Scientist: The target is an HTH arsR-type domain-containing protein from Pseudomonadota.

Target sequence: MVEYNMQQLDQVFHALADTTRRQLLQSIASGPCNVTQLAAPYSMSLNAISKHLKVLEQAGLILREKKGRTHYLTFNHQGVIEAVETLNQLKRHWEERLDSLEAYFKAEKRGD

Starting binder: SNVASMSPRERLLFELATLVRGFKLVAEAVALMRSPRASRRAIRRQLRRQMRYRRRMERIFAAQ

The two are predicted to dock like this:
Amino acid sequence: MVEYNMQQLDQVFHALADTTRRQLLQSIASGPCNVTQLAAPYSMSLNAISKHLKVLEQAGLILREKKGRTHYLTFNHQGVIEAVETLNQLKRHWEERLDSLEAYFKAEKRGD
Amino acid sequence: SNVASMSPRERLLFELATLVRGFKLVAEAVALMRSPRASRRAIRRQLRRQMRYRRRMERIFAAQ
């Protein structure tokens, strides 16, 4: 049974809706980063960046690790794989719905 | 997008983002189908957007 539920999927959708969060995630995928490093390319406060990172963490896309006194954000390989696998399982239903829409329009007598 | 030059992590994120966008497009189409105000023209337009997006993604991944 897949433990990844629809609430976790909602968090992933929310996390990836924002361009800044997608950019932060790409940076973290390149290697572990602290908040100061991640914030450097942006003109927003460290607090604002931290809020974005919390959304990514809650979605299970990144992890927080402590090395000494420094906290690092790292790529959550297992969490991303689980999200990809779950969405791929649901993709067949997406394709079936699109096929049903195409069939519906093709079956209509012409008019509109 | 050059998927062949991506690291494994970058490729996973690209795949995840692609899947998420595809599902958002499906959700939009379903919402239009349930709306009493939606016209058939609006629904067909949304379906074409989804088919274009699917075909574009298939080309990008197949070219890799």

All structures and binding effects here are predictions from modelling, not measurements.

The binder's Ala29 grazes target Leu101. In which direction does A29D push predicted binding?

Colleague: Sharply downward, with no reliable placement for the binder. A carboxylate is probably costly beside a hydrophobic leucine, where it would lose water without gaining a partner. The starting design remains the incumbent, our best so far.

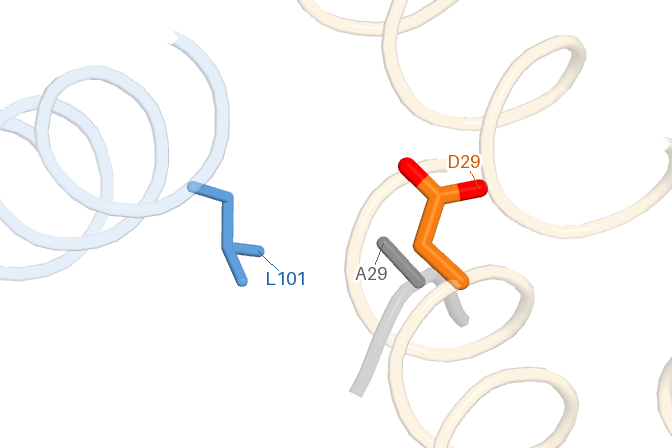
A29D beside target Leu101, with the old side chain gray, the new one orange and target residues blue. The close-ups each come from a single predicted structure, whose polar contacts are dashed; the text counts only contacts that most of the models share.

Scientist: Binder Glu10 has no steady contact. Is E10M predicted to bind worse than the incumbent?

Colleague: No, they're comparable. Met10 rests against target Gln26, and binder Val26 reaches target Leu98, but these contacts apparently add little. The incumbent stays.

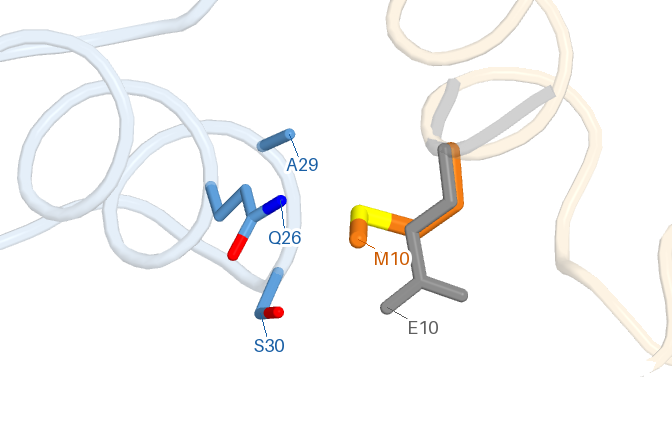
E10M with target Gln26, Ala29 and Ser30.

Scientist: In the binder's second helix, Arg40 and Arg44 form salt bridges to target Glu108. Arg40 also hydrogen-bonds to target Tyr104, Arg44 touches target Phe105, and binder Leu47 lies against target Leu101, Glu102 and Phe105. Is R40N/R44Q/L47A a predicted gain or loss?

Colleague: Seemingly a loss, and the binding pose becomes uncertain. Removing two positive charges and most of a hydrophobic side chain probably weakens this helix's hold, though the three effects can't be separated. We keep the incumbent.

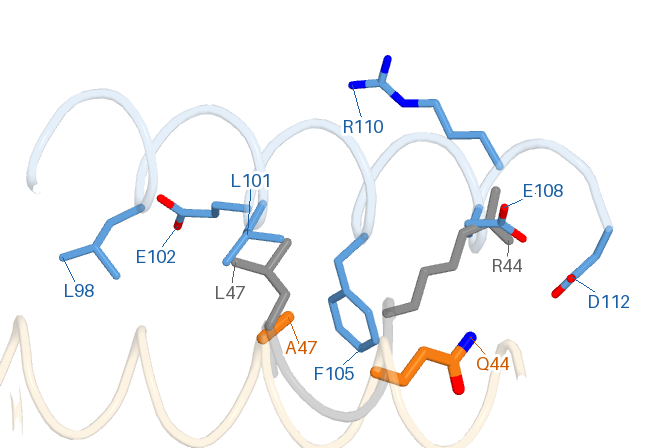
R44Q and L47A with target Leu98, Leu101, Glu102, Phe105 and Glu108.

Scientist: In the binder's first helix, Arg9 leans on target Ala29 and Phe75, while Ala17 has no steady partner. In the model, does R9E/A17L tighten or loosen the complex?

Colleague: It tightens it, and this becomes the incumbent. Glu9 keeps those contacts and hydrogen-bonds to target His77, Leu17 reaches target Leu16 and Arg22, and binder Glu10 now hydrogen-bonds to target Ser30. Either the added polar bonds or leucine's larger nonpolar surface could be responsible.

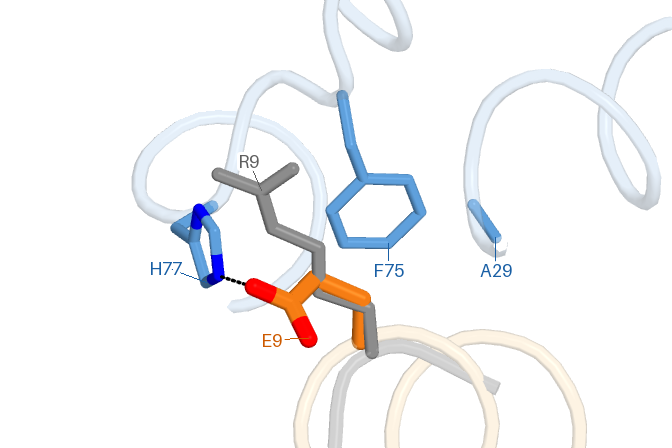
R9E with target Ala29, Phe75 and His77.

Scientist: Binder Leu13 sits against target Leu25, Gln26 and Phe75, and binder Leu16 against target Val12, Leu16, Val80 and Val84. If we introduced L13I/L16V, should we expect improvement?

Colleague: No, expect a steep decline, with no dependable pose, so neither is kept. Both replacements are hydrophobic, but they branch near the backbone and suit helices less well, and valine is shorter. This surface may need leucine's shape.

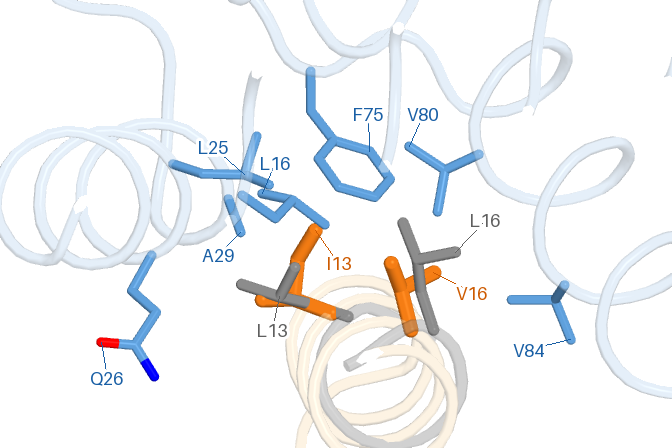
L13I and L16V with target Leu16, Leu25, Gln26, Phe75, Val80 and Val84.

Scientist: E9L/L13I/L16N changes the same two leucines, plus the glutamate bonded to target His77. Is predicted binding diminished?

Colleague: Yes, greatly, and the model can't settle on a pose. Asparagine would put a polar amide among nonpolar target side chains, a plausible cost, but L13I or the loss of Glu9's hydrogen bond could contribute. The incumbent stands.

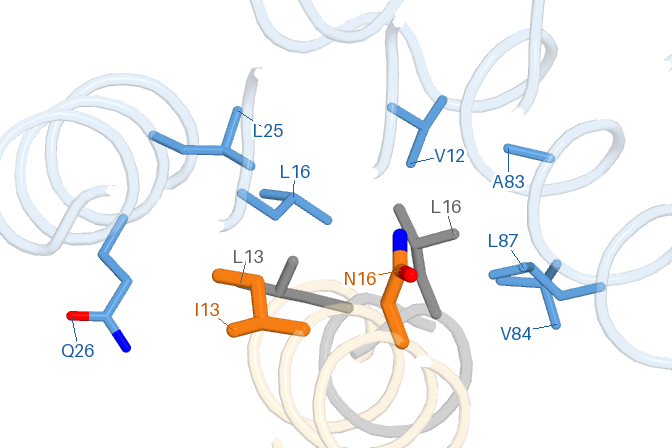
L13I and L16N with target Val12, Leu16, Leu25, Gln26 and Val84.

Scientist: Binder Glu10 now touches target Ala29 and hydrogen-bonds to target Ser30. Which way does E10A move predicted binding?

Colleague: Nowhere; it stays about level, and we keep Glu10. Alanine loses both contacts, so that hydrogen bond seems worth little, perhaps because water can replace it.

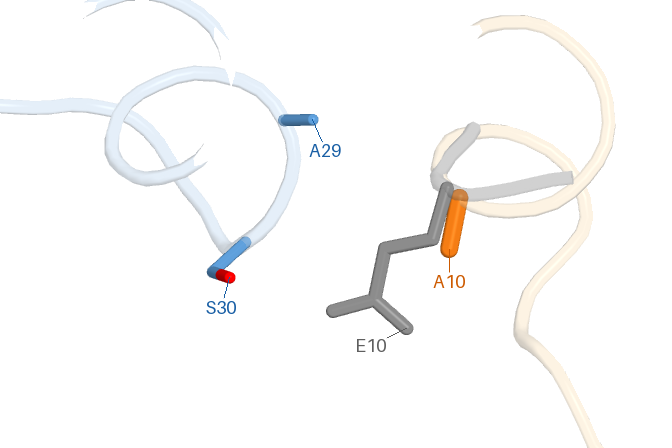
E10A with target Ala29 and Ser30.

Scientist: Binder Leu12 contacts target Phe75 and Ile81, binder Thr18 has no steady partner, and binder Gly22 just brushes target Trp94. Is L12S/T18S/G22W predicted to be worse than the incumbent?

Colleague: No, it's better, and all three carry forward. Trp22 lies against target Lys91, Trp94, Glu95 and Leu98. Ser12 makes only glancing contacts, Ser18 has no steady ones, and binder Glu9 loses its hydrogen bond to target His77. A broad ring filling the space beside glycine is the likeliest explanation, though it isn't tested alone.

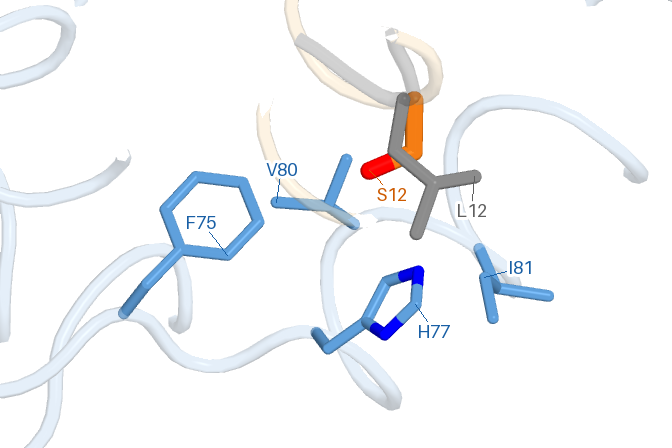
L12S with target Phe75, His77, Val80 and Ile81.

Scientist: The binder's Ser7, in a loop, skims target Ala29, and its Pro8, at the start of the first helix, skims target His77. Would you call S7F/P8Q a predicted gain or loss?

Colleague: Seemingly a loss, so it's dropped. Phe7 finds no steady partner, and Gln8 still only brushes target His77. Serine followed by proline often starts a helix well, so the cost may lie within the binder.

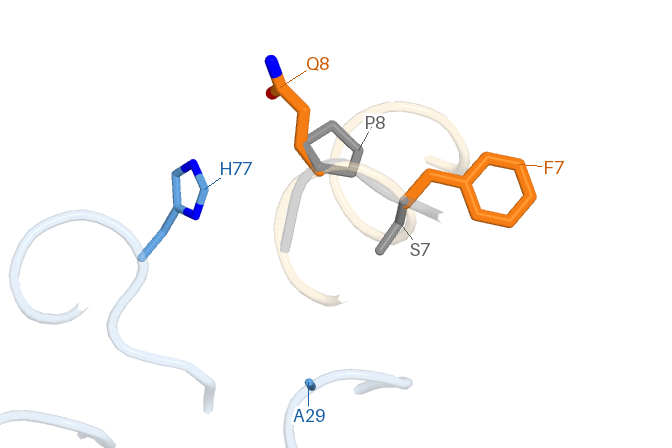
S7F and P8Q with target Ala29 and His77.

Scientist: Binder Leu17 contacts target Leu16 and Arg22, and binder Val20 contacts target Phe13. Does L17A/V20P tighten or loosen the modelled complex?

Colleague: It loosens it greatly, leaving no trustworthy pose. Proline in mid-helix disrupts backbone hydrogen bonding, and alanine gives up leucine's reach. Either could hurt, and neither is kept.

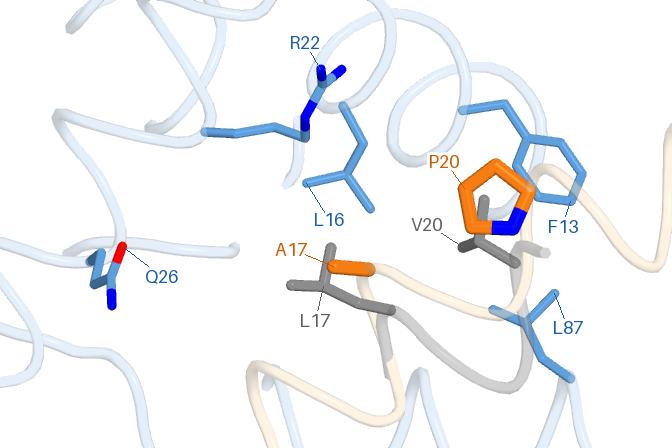
L17A and V20P with target Phe13, Leu16, Arg22 and Gln26.

Scientist: Back to Ser7 and its light touch on target Ala29. Should we expect S7F alone to improve the binder?

Colleague: No, expect a decline, so serine stays. Phe7 again has no steady contact, and S7F is costly even with Pro8 intact. The contacts don't explain why; losing a helix-capping serine is one possibility.

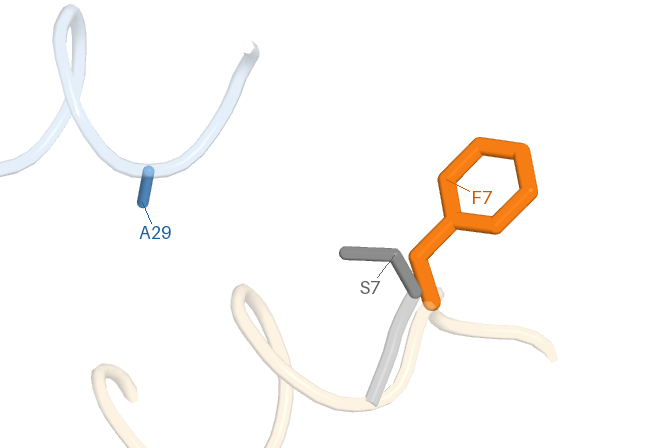
S7F with target Ala29.

Scientist: Binder Trp22 covers target Lys91, Trp94, Glu95 and Leu98. Does W22Y diminish predicted binding?

Colleague: No, it's about the same, and Trp22 stays. Tyrosine keeps target Lys91 and Trp94, loses Leu98 and hydrogen-bonds to Glu95. Either aromatic ring seems to suit this site.

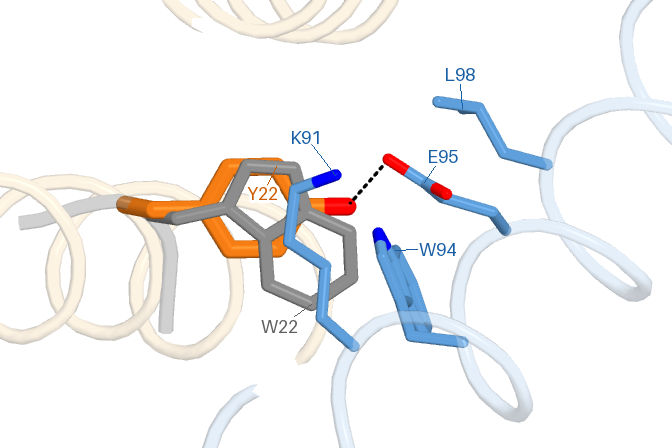
W22Y with target Lys91, Trp94, Glu95 and Leu98.

Scientist: Binder Leu16 nestles among target Val12, Leu16, Val80 and Val84. Binder Lys24 is near the like-charged target Arg22, and binder Arg40 pairs with target Glu108. Where does L16N/K24E/R40Q push predicted binding?

Colleague: Far downward, with no credible pose, so the incumbent holds. Any relief of repulsion from K24E is apparently outweighed by a polar residue in a hydrophobic patch, a lost salt bridge, or both. Every design replacing binder Leu16 has fared very poorly, though always with other mutations.

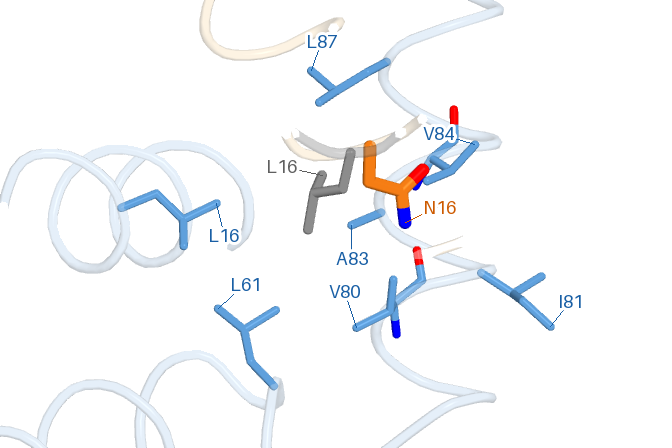
L16N, with the variant laid onto the earlier design's pose, among target Leu16, Val80, Ala83, Val84 and Leu87.

Scientist: Binder Ala29 has no steady contact in the incumbent. Is A29V predicted to bind worse?

Colleague: No, better, and it becomes the incumbent. Val29 only grazes target Leu101, but binder Leu47 gains target Leu98 and Glu102, and binder Arg54 forms a salt bridge with target Glu95. A little nonpolar bulk may help seat the second helix, whereas aspartate's charge probably fits badly here.

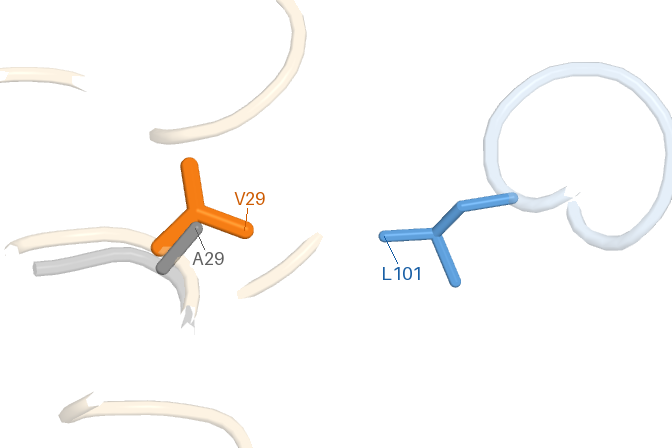
A29V with target Leu101.

Scientist: The binder's Val3, in a loop, has no steady partner, and its Glu9 rests on target Phe75 and His77. Is V3I/E9R a gain or a loss in the predictions?

Colleague: Seemingly neither; a wash, so we keep the incumbent. Ile3 makes no steady contact, and Arg9 touches the same two target residues. Charge at position 9 appears to matter little.

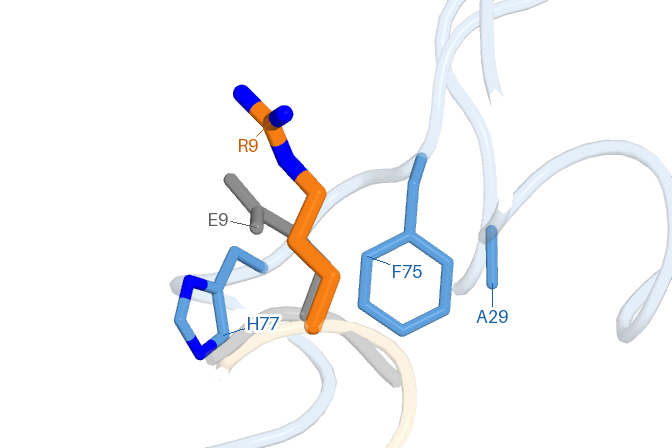
E9R with target Ala29, Phe75 and His77.

Scientist: E9R/Y53F pairs that swap beside target Phe75 and His77 with a change at binder Tyr53, which has no steady contact. Is the modelled complex tighter or looser?

Colleague: Neither; it's essentially unchanged, as is the incumbent. Arg9 keeps both contacts, and Phe53 finds none. Restoring arginine twice without apparent cost suggests that A17L drove the earlier gain, although the binder has changed since.

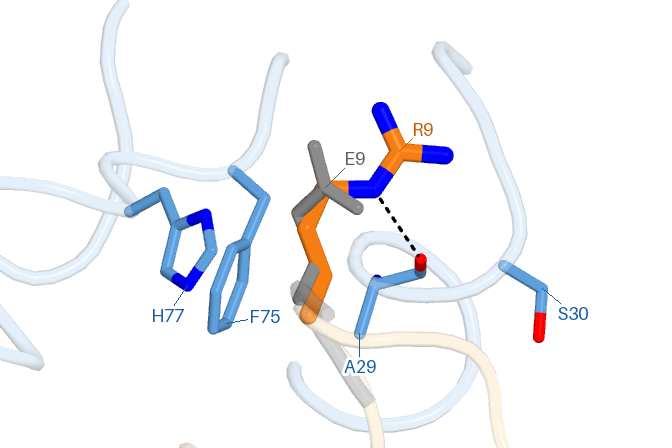
E9R with target Ala29, Ser30, Phe75 and His77.

Scientist: Binder Ile43 rests against target Phe105. If we introduced I43W, should we expect improvement?

Colleague: No, expect a decline, so isoleucine stays. Trp43 touches both target Leu101 and Phe105, but binder Leu47 loses target Leu98, which binder Val29 and Gln50 now reach. The bulky ring may shift the helices into a poorer fit despite the added contacts.

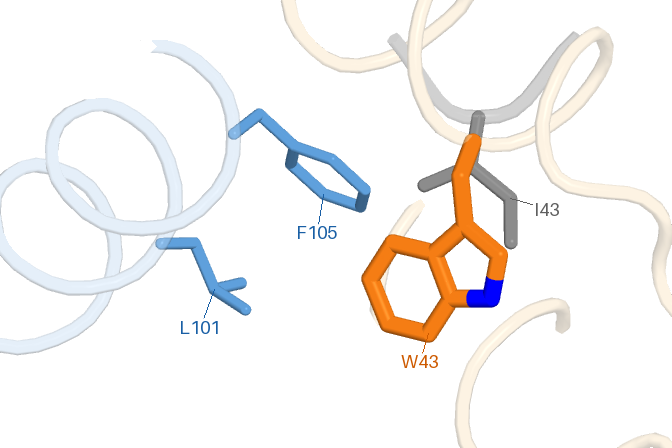
I43W with target Leu101 and Phe105.

Scientist: And Y53F alone, at that tyrosine with no steady target partner? Is predicted binding diminished?

Colleague: No, it's about equal, and the incumbent stays. Phe53 makes no steady contact either, so the hydroxyl seems unimportant to the interface.

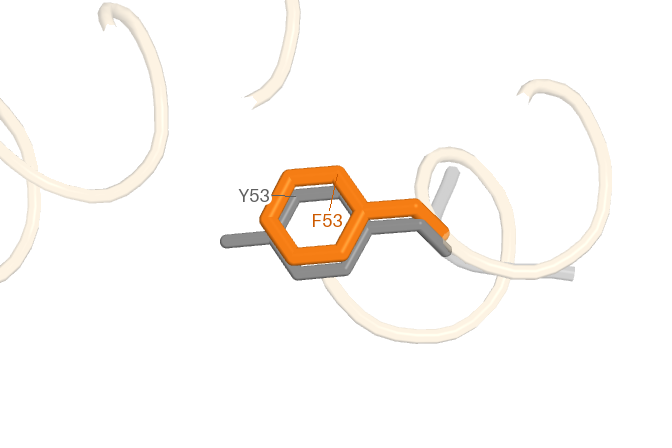
Y53F, with no target residue close enough to be drawn.

Scientist: Which design is best overall?

Colleague: The one carrying R9E/L12S/A17L/T18S/G22W/A29V. It is predicted to bind far better than the start, with a confidently modelled interface.

Final sequence: SNVASMSPEERSLFELLSLVRWFKLVAEVVALMRSPRASRRAIRRQLRRQMRYRRRMERIFAAQ

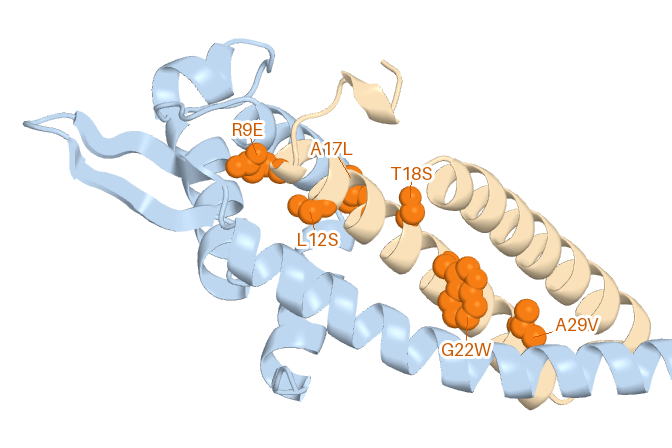
The final complex, with the target pale blue, the binder pale orange and side chains that differ from the start as orange spheres.

Scientist: So what does this target want from a binder?

Colleague: The predictions favor a hydrophobic face on the first helix. Binder leucines 13, 16 and 17 meet the surface formed by target Leu16, Leu25, Phe75, Val80 and Val84. Binder Leu19, Val20 and Phe23, though never tested singly, extend that face over target Phe13, Leu87 and Leu90. Position 22 suits tryptophan or tyrosine against target Trp94, and position 29 favors valine near target Leu101.

On the second helix, they favor keeping Ile43 and Leu47 against target Leu98, Leu101 and Phe105, with Arg40 paired to target Glu108 and Arg54 to target Glu95 and Asp99. Binder positions 9, 10 and 53 tolerate the changes tried.

They disfavor aspartate at 29, tryptophan at 43 and phenylalanine at 7. From combined mutations, they also argue against proline within the first helix, and against polar or beta-branched replacements for leucines 13 and 16.